Target, a bacterial DUF4276 family protein: MVKEIRIYIEGGGDKKDTKKAIRIGFSEFLKDIKQIAQKKRIRWQVIICGSRQNAFEDFNNALKANPNAFNVLLVDAEAPVYTTPCQHLKRRDNWDLPNIDDEHCHLMVQTMEAWLIADIETLKKFYGQGFKAHSIPSNPNVEEIEKKQLEPSLKAATRHTQKGEYHKIQHASKLLALLDVDKVRQASPHCNRLFTTLIHKM

Starting design, an 81-residue minibinder: MTAEELIKLAREKIEEFRELAGEVDLEAAEREAEHFTARFNKLLDAPEFDEDVKSKLEHLIDVVEQTIENFEEELEYRRSQ

Predicted structure:
């Protein structure tokens, strides 16, 4: 059982306000695990890093500075994943992560938008009248939906709603806070892997 | 001090804040974070650093603020018990 969990997450752009919004979204998405950590007196740190390069650098510095914490890197996969997360990031991003367990690396596959489309009912409630669910690819495994289809499909489904078309900065953080986590875990094996790994360390 | 040395110092201070807030006194950690942030904001105005260095320093200041927010949430939970 670890005494501290630190999660370094790509996202939120480079502005303080957008990082704060996405941190609230991820905190709500992860709330059940956060509550377990709080009850067990495990220190819980979620850090929104902006760029994937910042997330990688912050994560690596955390590994050196506090190797006794369970340090976690969470970034978009940006492509299909056929290997472990660490091998994927080595191949795709040329990130060397020698001598760490794969349990430290986690991926949103193929991007965070795949998690949003895993819960069509939440999207329907958020956008309201004019939401067109048929514009979103129907696949029980959202990781099989190509990255290049994710954002355009969300925009097409939402373009004629009063909230307007999907905006990855303004809407994504609010949607993330509203998702049914069980639906996302069922539709995304790598999302489920994140949850099972964190629970196991506690 | 080079840009690399300043970035390294900032990262070391982040870990010191985590230790202070987690072990001893959140209020002391908040005061140290404010002092650190004020000093680093002055350095962001320095013309000798390029935009990449300034962007990294701004990110590290934001990491300090997020670290304190995480500990405030933990303290609120403990007080509610």
């Amino acid at each position: 059982m670890v005494k501290e969990i630190r999660i370094y997450i790509e996202g939120g752009g480079d502005k303080k306000d957008t990082k704060k919004a996405i941190r609230i979204g991820f905190s709500e998405f992860l709330k059940d695990i956060k509550q377990i950590a709080q009850k067990k007196r495990i220190r819980w740190q979620v850090i929104i890093c902006g760029s994937r390069q910042n997330a990688f650098e912050d994560f690596n510095n955390a590994l050196k500075a506090n190797p006794n914490a369970f340090n976690v890197l969470l970034v978009d996969a940006e492509a299909p994943v056929y290997t472990t997360p660490c091998q994927h990031l080595k191949r795709r991003d040329n990130w060397d992560l020698p001598n760490i367990d794969d349990e430290h690396c986690h991926l949103m596959v193929q991007t965070m938008e795949a998690w949003l489309i895993a819960d069509i009912e939440t999207l329907k409630k958020f956008y309201g009248q004019g939401f067109k669910a048929h514009s979103i690819p129907s696949n029980p495994n959202v990781e099989e939906i190509e990255k290049k289809q994710l954002e355009p499909s969300l925009k097409a489904a939402t373009r004629h709603t009063q909230k307007g078309e999907y905006h990855k900065i303004q809407h994504a953080s609010k949607l993330l806070a509203l998702l049914d986590v069980d639906k996302v875990r069922q539709a995304s094996p790598h999302c489920n892997r994140l949850f099972t790994t964190l629970i196991h360390k506690m | 001090m080079t840009a690399e040395e300043l970035i390294k110092l900032a990262r070391e201070k982040i870990e010191e804040f985590r230790e202070l807030a987690g072990e001893v006194d959140l209020e002391a950690a908040e005061r140290e974070a404010e002092h650190f942030t004020a000093r680093f904001n002055k350095l962001l105005d320095a013309p000798e650093f390029d935009e990449d260095v300034k962007s990294k320093l701004e990110h590290l200041i934001d990491v300090v603020e997020q670290t304190i927010e995480n500990f405030e949430e933990e303290l609120e939970y403990r007080r509610s018990q």

The binder meets the target mainly through helix 3, with support from helix 1. The site includes target strands carrying R6 and R43 to I48, a basic helical surface with K16, K19, K20 and R23, and another helical stretch with N54, E57, D58 and N61. Every structure and binding effect described here is computed, and none is measured. All mutations are in the binder, and the starting design serves as the first lead.

The first mutant combines N to M at position 70 with Y to W at position 77, both in helix 3, and is predicted to leave binding about unchanged. N70 hydrogen-bonds to target R23 and the V46 backbone, whereas M70 only rests against target R23, W44 and Q45. W77 lies on target Q38, as the tyrosine does. Added packing may offset the lost hydrogen bonds, and neither mutation is kept.

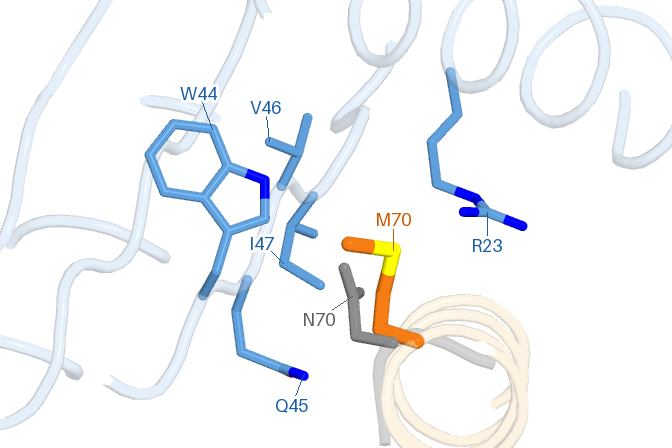
N to M at position 70 beside target R23 and W44 to I47, with the old side chain in gray, the new one in orange and target residues in blue. In every panel, a dashed line is a polar contact in that particular model; the text follows the consensus of the predictions, so the two can differ.

Changing R to E at position 11, H to I at position 59 and D to E at position 62 is predicted to diminish binding sharply. In the lead, R11 of helix 1 forms a salt bridge with target E57. On helix 3, H59 hydrogen-bonds to target K19 and D58, and D62 pairs with target K19. The mutant cannot be placed reliably on the target. Charge reversal near an acidic patch and loss of the histidine's polar ring are both plausible causes.

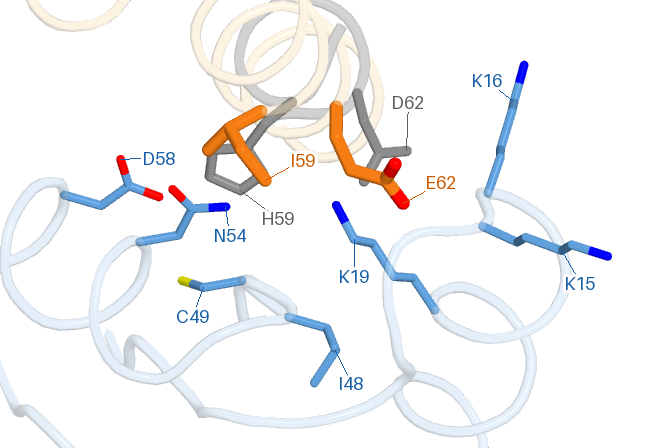
H to I at position 59 and D to E at position 62, overlaid on the earlier design's pose, with target residues including K16, K19, N54 and D58.

A mutant with K to Q at position 56, L to I at position 60 and F to S at position 71 performs about as well as the current lead in silico. Q56 gives up the lysine's bonds to target N54 and E57, and position 60 loses a marginal contact with target D58. S71 hydrogen-bonds to target R43, where the phenylalanine packs. These helix 3 positions appear tolerant, although opposing effects could cancel, and the lead is unchanged.

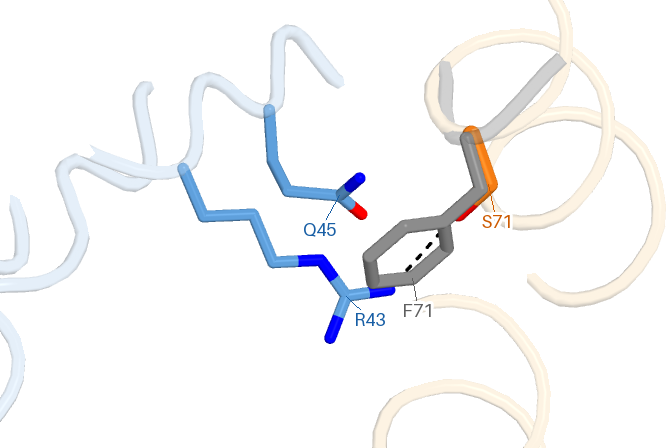
F to S at position 71, with target R43 and Q45.

H to R at position 59, alone, is expected to give a much weaker binder. The histidine sits against target C49, N54 and D58 while hydrogen-bonding to K19 and D58. Arginine forms salt bridges with target E57 and D58 but loses K19 and C49, and binder K56 no longer pairs with target E57. This spot seems to need the size and bonding geometry of histidine more than an added charge.

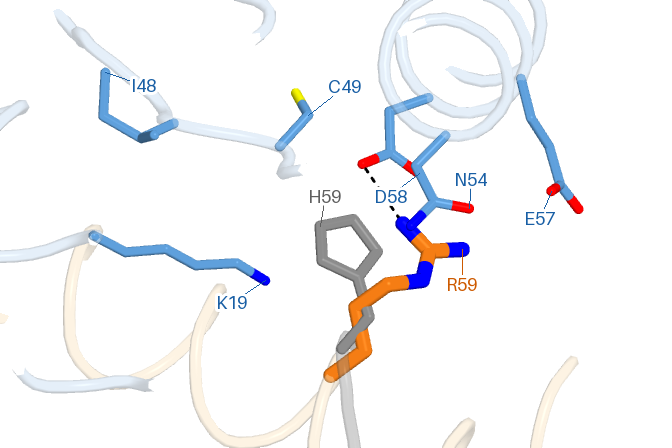
H to R at position 59, with target K19, C49, N54, E57 and D58.

T to I at position 67 is predicted to boost binding, and this mutant becomes the current lead. Both side chains only graze Q45 and I47 on the target strand, so the contacts do not explain the gain. Isoleucine may suit the nonpolar surroundings of target I47, or it may steady helix 3.

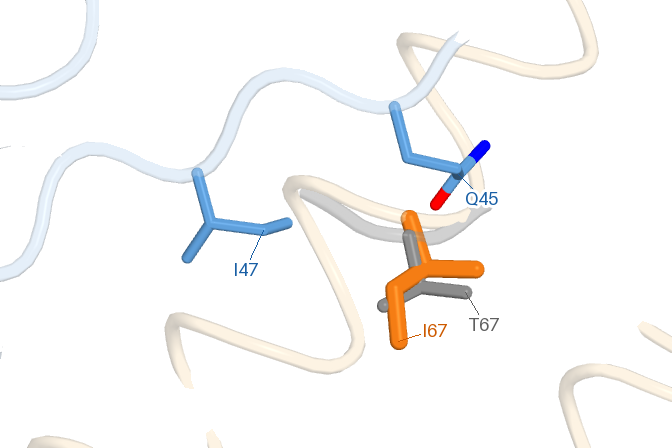
T to I at position 67, with target Q45 and I47.

With E to N at position 69, predicted binding stays about level, and the mutation is not retained. In the current lead, E69 of helix 3 forms salt bridges with target K20 and R23, while the shorter, neutral asparagine just brushes R23. These ion pairs seem dispensable, perhaps because binder E73 also serves target R23.

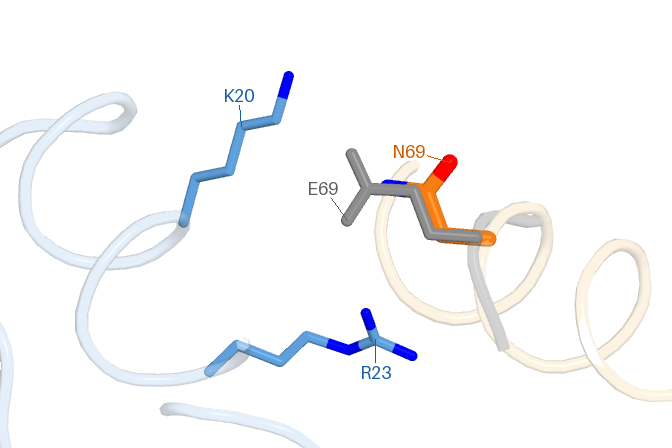
E to N at position 69, with target K20 and R23.

The combination of R to K at position 11, H to D at position 59 and I to M at position 67 underperforms badly in silico. No dependable binding mode emerges. In the current lead, R11 bridges to target E57 and D58, and lysine keeps that charge with less reach. Aspartate at position 59 would put a negative charge beside target D58, a likely liability, but its effect cannot be separated from the other two.

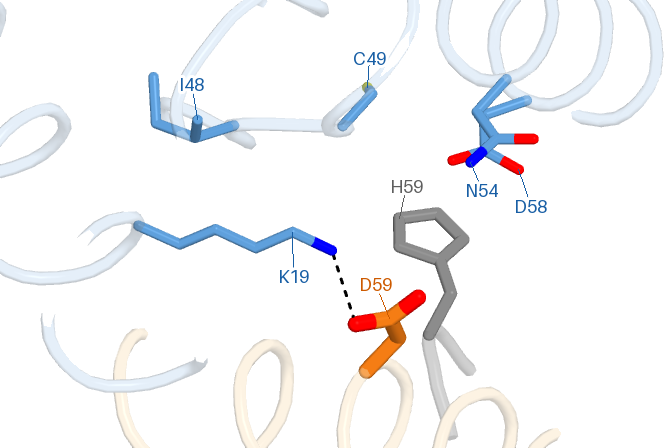
H to D at position 59, with target K19, I48, C49, N54 and D58.

R to L at position 11 together with L to R at position 60 is predicted to diminish binding greatly. L11 makes no lasting target contact, forfeiting the arginine's salt bridges to E57 and D58 and its packing on N61. R60 does pair with target D58, but binder K56 loses target E57. A positive charge supplied from helix 3 appears not to replace the one on helix 1.

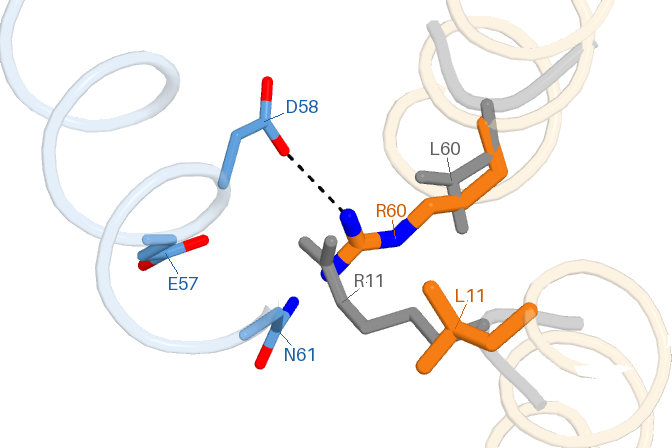
R to L at position 11 and L to R at position 60, with target E57, D58 and N61.

A mutant carrying R to V at position 11, Q to E at position 66 and E to L at position 73 is expected to be a far weaker binder. Its placement on the target is uncertain. In the current lead, Q66 of helix 3 lies against target R23, I47 and I48 and hydrogen-bonds to the I48 backbone, while E73 pairs with target R23 and K34. The mutations remove the charges at positions 11 and 73 and put one beside the target's isoleucines, and any of these could contribute.

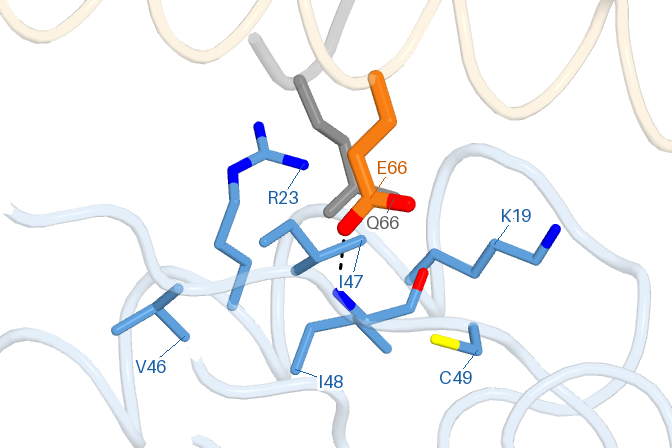
Q to E at position 66, with target K19, R23 and V46 to C49.

The mutant with R to F at position 18 and Q to L at position 66 outperforms the current lead in silico and replaces it. R18 of helix 1 hydrogen-bonds to target Y8 and Q45 but sits close to the like-charged target R6. Phenylalanine removes that repulsion and packs against target R6, Q45 and I47. L66 gives up the backbone hydrogen bond and adds target K20 to its neighbours. Both mutations put nonpolar surface against the target, though this pair cannot show which matters more.

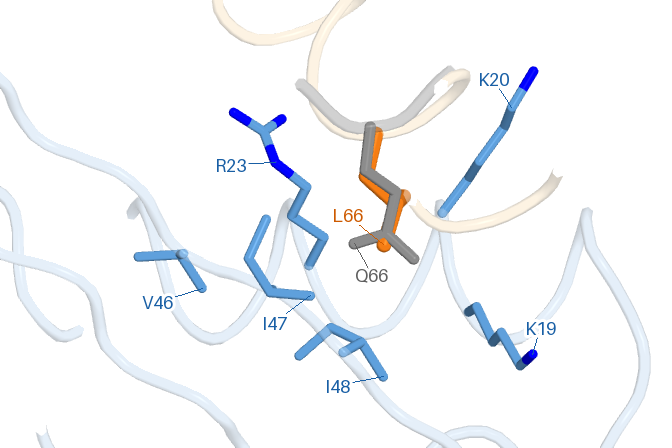
Q to L at position 66, with target K19, K20, R23 and V46 to I48.

Mutating E to V at position 15, E to D at position 19 and E to N at position 73 is predicted to diminish binding severely, leaving no trustworthy model of the complex. In the current lead, E15 and E19 of helix 1 form salt bridges with target R6 and R43, respectively, and E73 with target R23 and K34. Neutralizing two of these acids and shortening the third probably spoils the match to the target's basic residues.

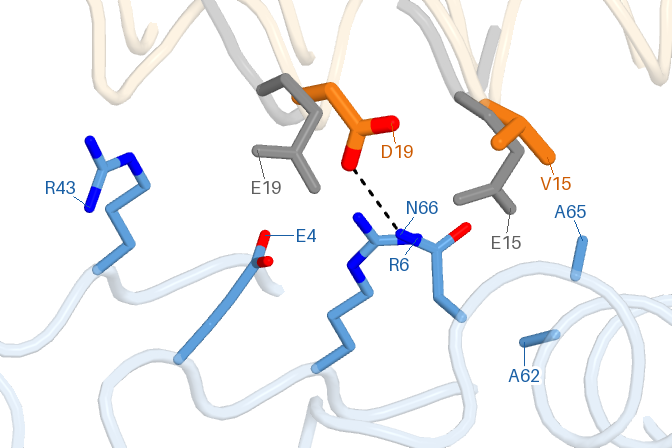
E to V at position 15 and E to D at position 19, with target residues including E4, R6, R43 and A65.

E to A at position 51 with L to Q at position 66 roughly matches the current lead in silico and is not carried forward. Position 51 has no persistent target contact in either form. Q66 regains its hydrogen bond to the target I48 backbone and loses contact with K20. Position 66 thus seems to accept either residue, which suggests that F18 supplies much of the earlier gain.

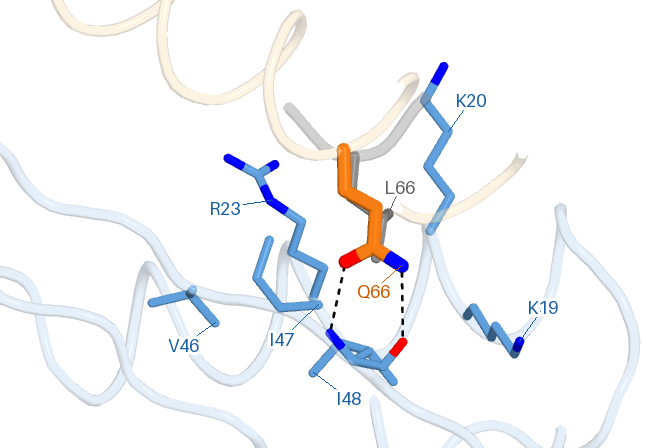
L to Q at position 66, with target K19, K20, R23 and V46 to I48.

On its own, N to Q at position 70 has little predicted effect on binding, and the current lead stands. Here N70 hydrogen-bonds to target Q45 and the W44 backbone. The longer glutamine keeps the Q45 bond, switches to the V46 backbone and packs on target R23, Q45 and V46, apparently an even exchange.

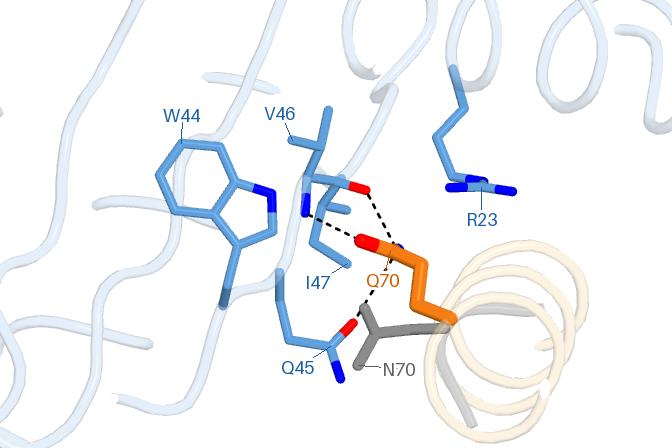
N to Q at position 70, with target R23 and W44 to I47.

A mutant with F to I at position 17, D to A at position 45 and N to Q at position 70 is expected to be a stronger binder and becomes the current lead. Q70 again bonds to the target V46 backbone, while binder L66 shifts from target I47 to K19 and binder E74 gains a hydrogen bond to target Q38. Positions 17 and 45, in helices 1 and 2, make no stable target contact. Since Q70 alone is neutral, they may act through the binder's fold, but the contacts leave the cause open.

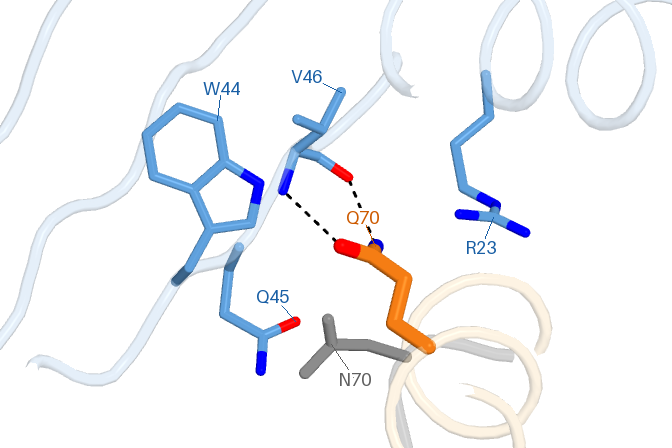
N to Q at position 70, with target R23, W44, Q45 and V46.

E to V at position 65 underperforms in silico and is set aside. Both residues pack against target K16 from helix 3, but only glutamate forms a salt bridge with it. The lost charge is the likely cause, although valine also suits a helix less well.

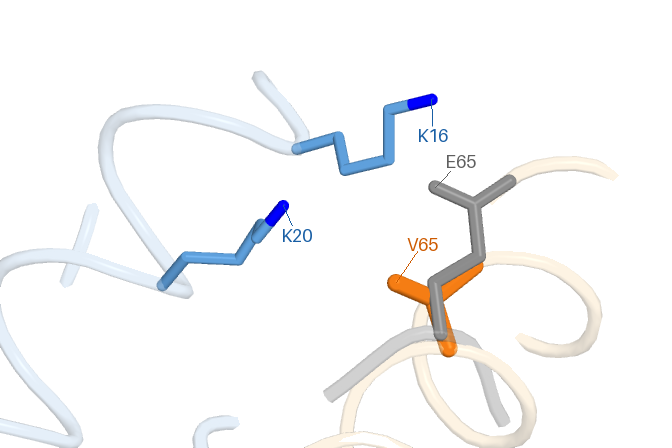
E to V at position 65, with target K16 and K20.

E to Q at position 73 is predicted to diminish binding substantially. Glutamine has nearly the same shape as glutamate, yet it replaces the salt bridges to target R23 and K34 with a hydrogen bond to K34 alone. This points to a need for negative charge, consistent with the poor showing of the mutants carrying L or N here.

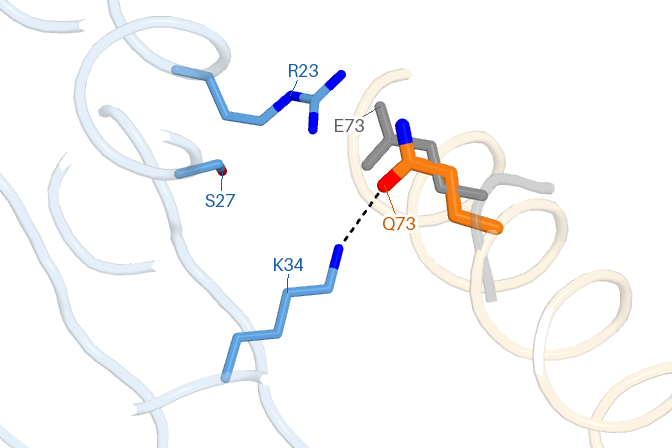
E to Q at position 73, with target R23, S27 and K34.

The best design carries I17, F18, A45, L66, I67 and Q70. It far outperforms the starting design in silico, and its interface is modelled with confidence.

Final design: MTAEELIKLAREKIEEIFELAGEVDLEAAEREAEHFTARFNKLLAAPEFDEDVKSKLEHLIDVVELIIEQFEEELEYRRSQ

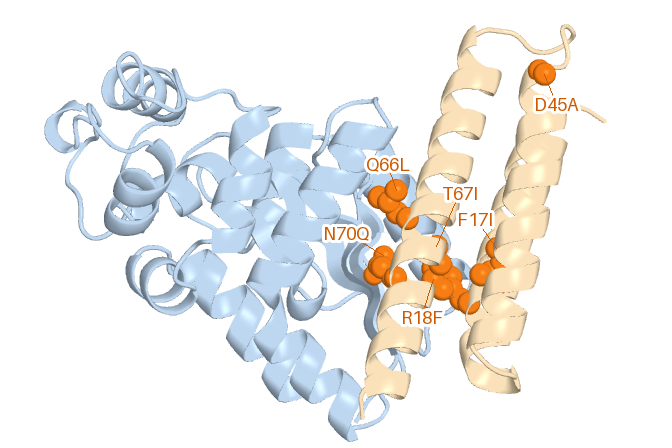
The final complex, with the target in pale blue, the binder in pale orange and the side chains that differ from the start as orange spheres.

For this target, the predictions favor histidine at position 59, among target K19, C49, N54 and D58, and acids at positions 73 and 65, facing target R23 and K34, and K16, respectively. Single mutations support each of these. They also favor keeping R11 beside target E57 and D58, and E15 and D62 paired with target R6 and K19, although these positions are changed only in combination.

Near target I47, the predictions favor nonpolar side chains: isoleucine at position 67 and probably phenylalanine at position 18, with V63 in contact but untested. Position 66 accepts leucine or glutamine, and positions 56, 69, 70, 71 and 77 appear tolerant of the substitutions tried. The changes to avoid are replacing H59, even with a residue that adds salt bridges, neutralizing E73 or E65, and probably removing R11 or placing a positive charge next to target R6.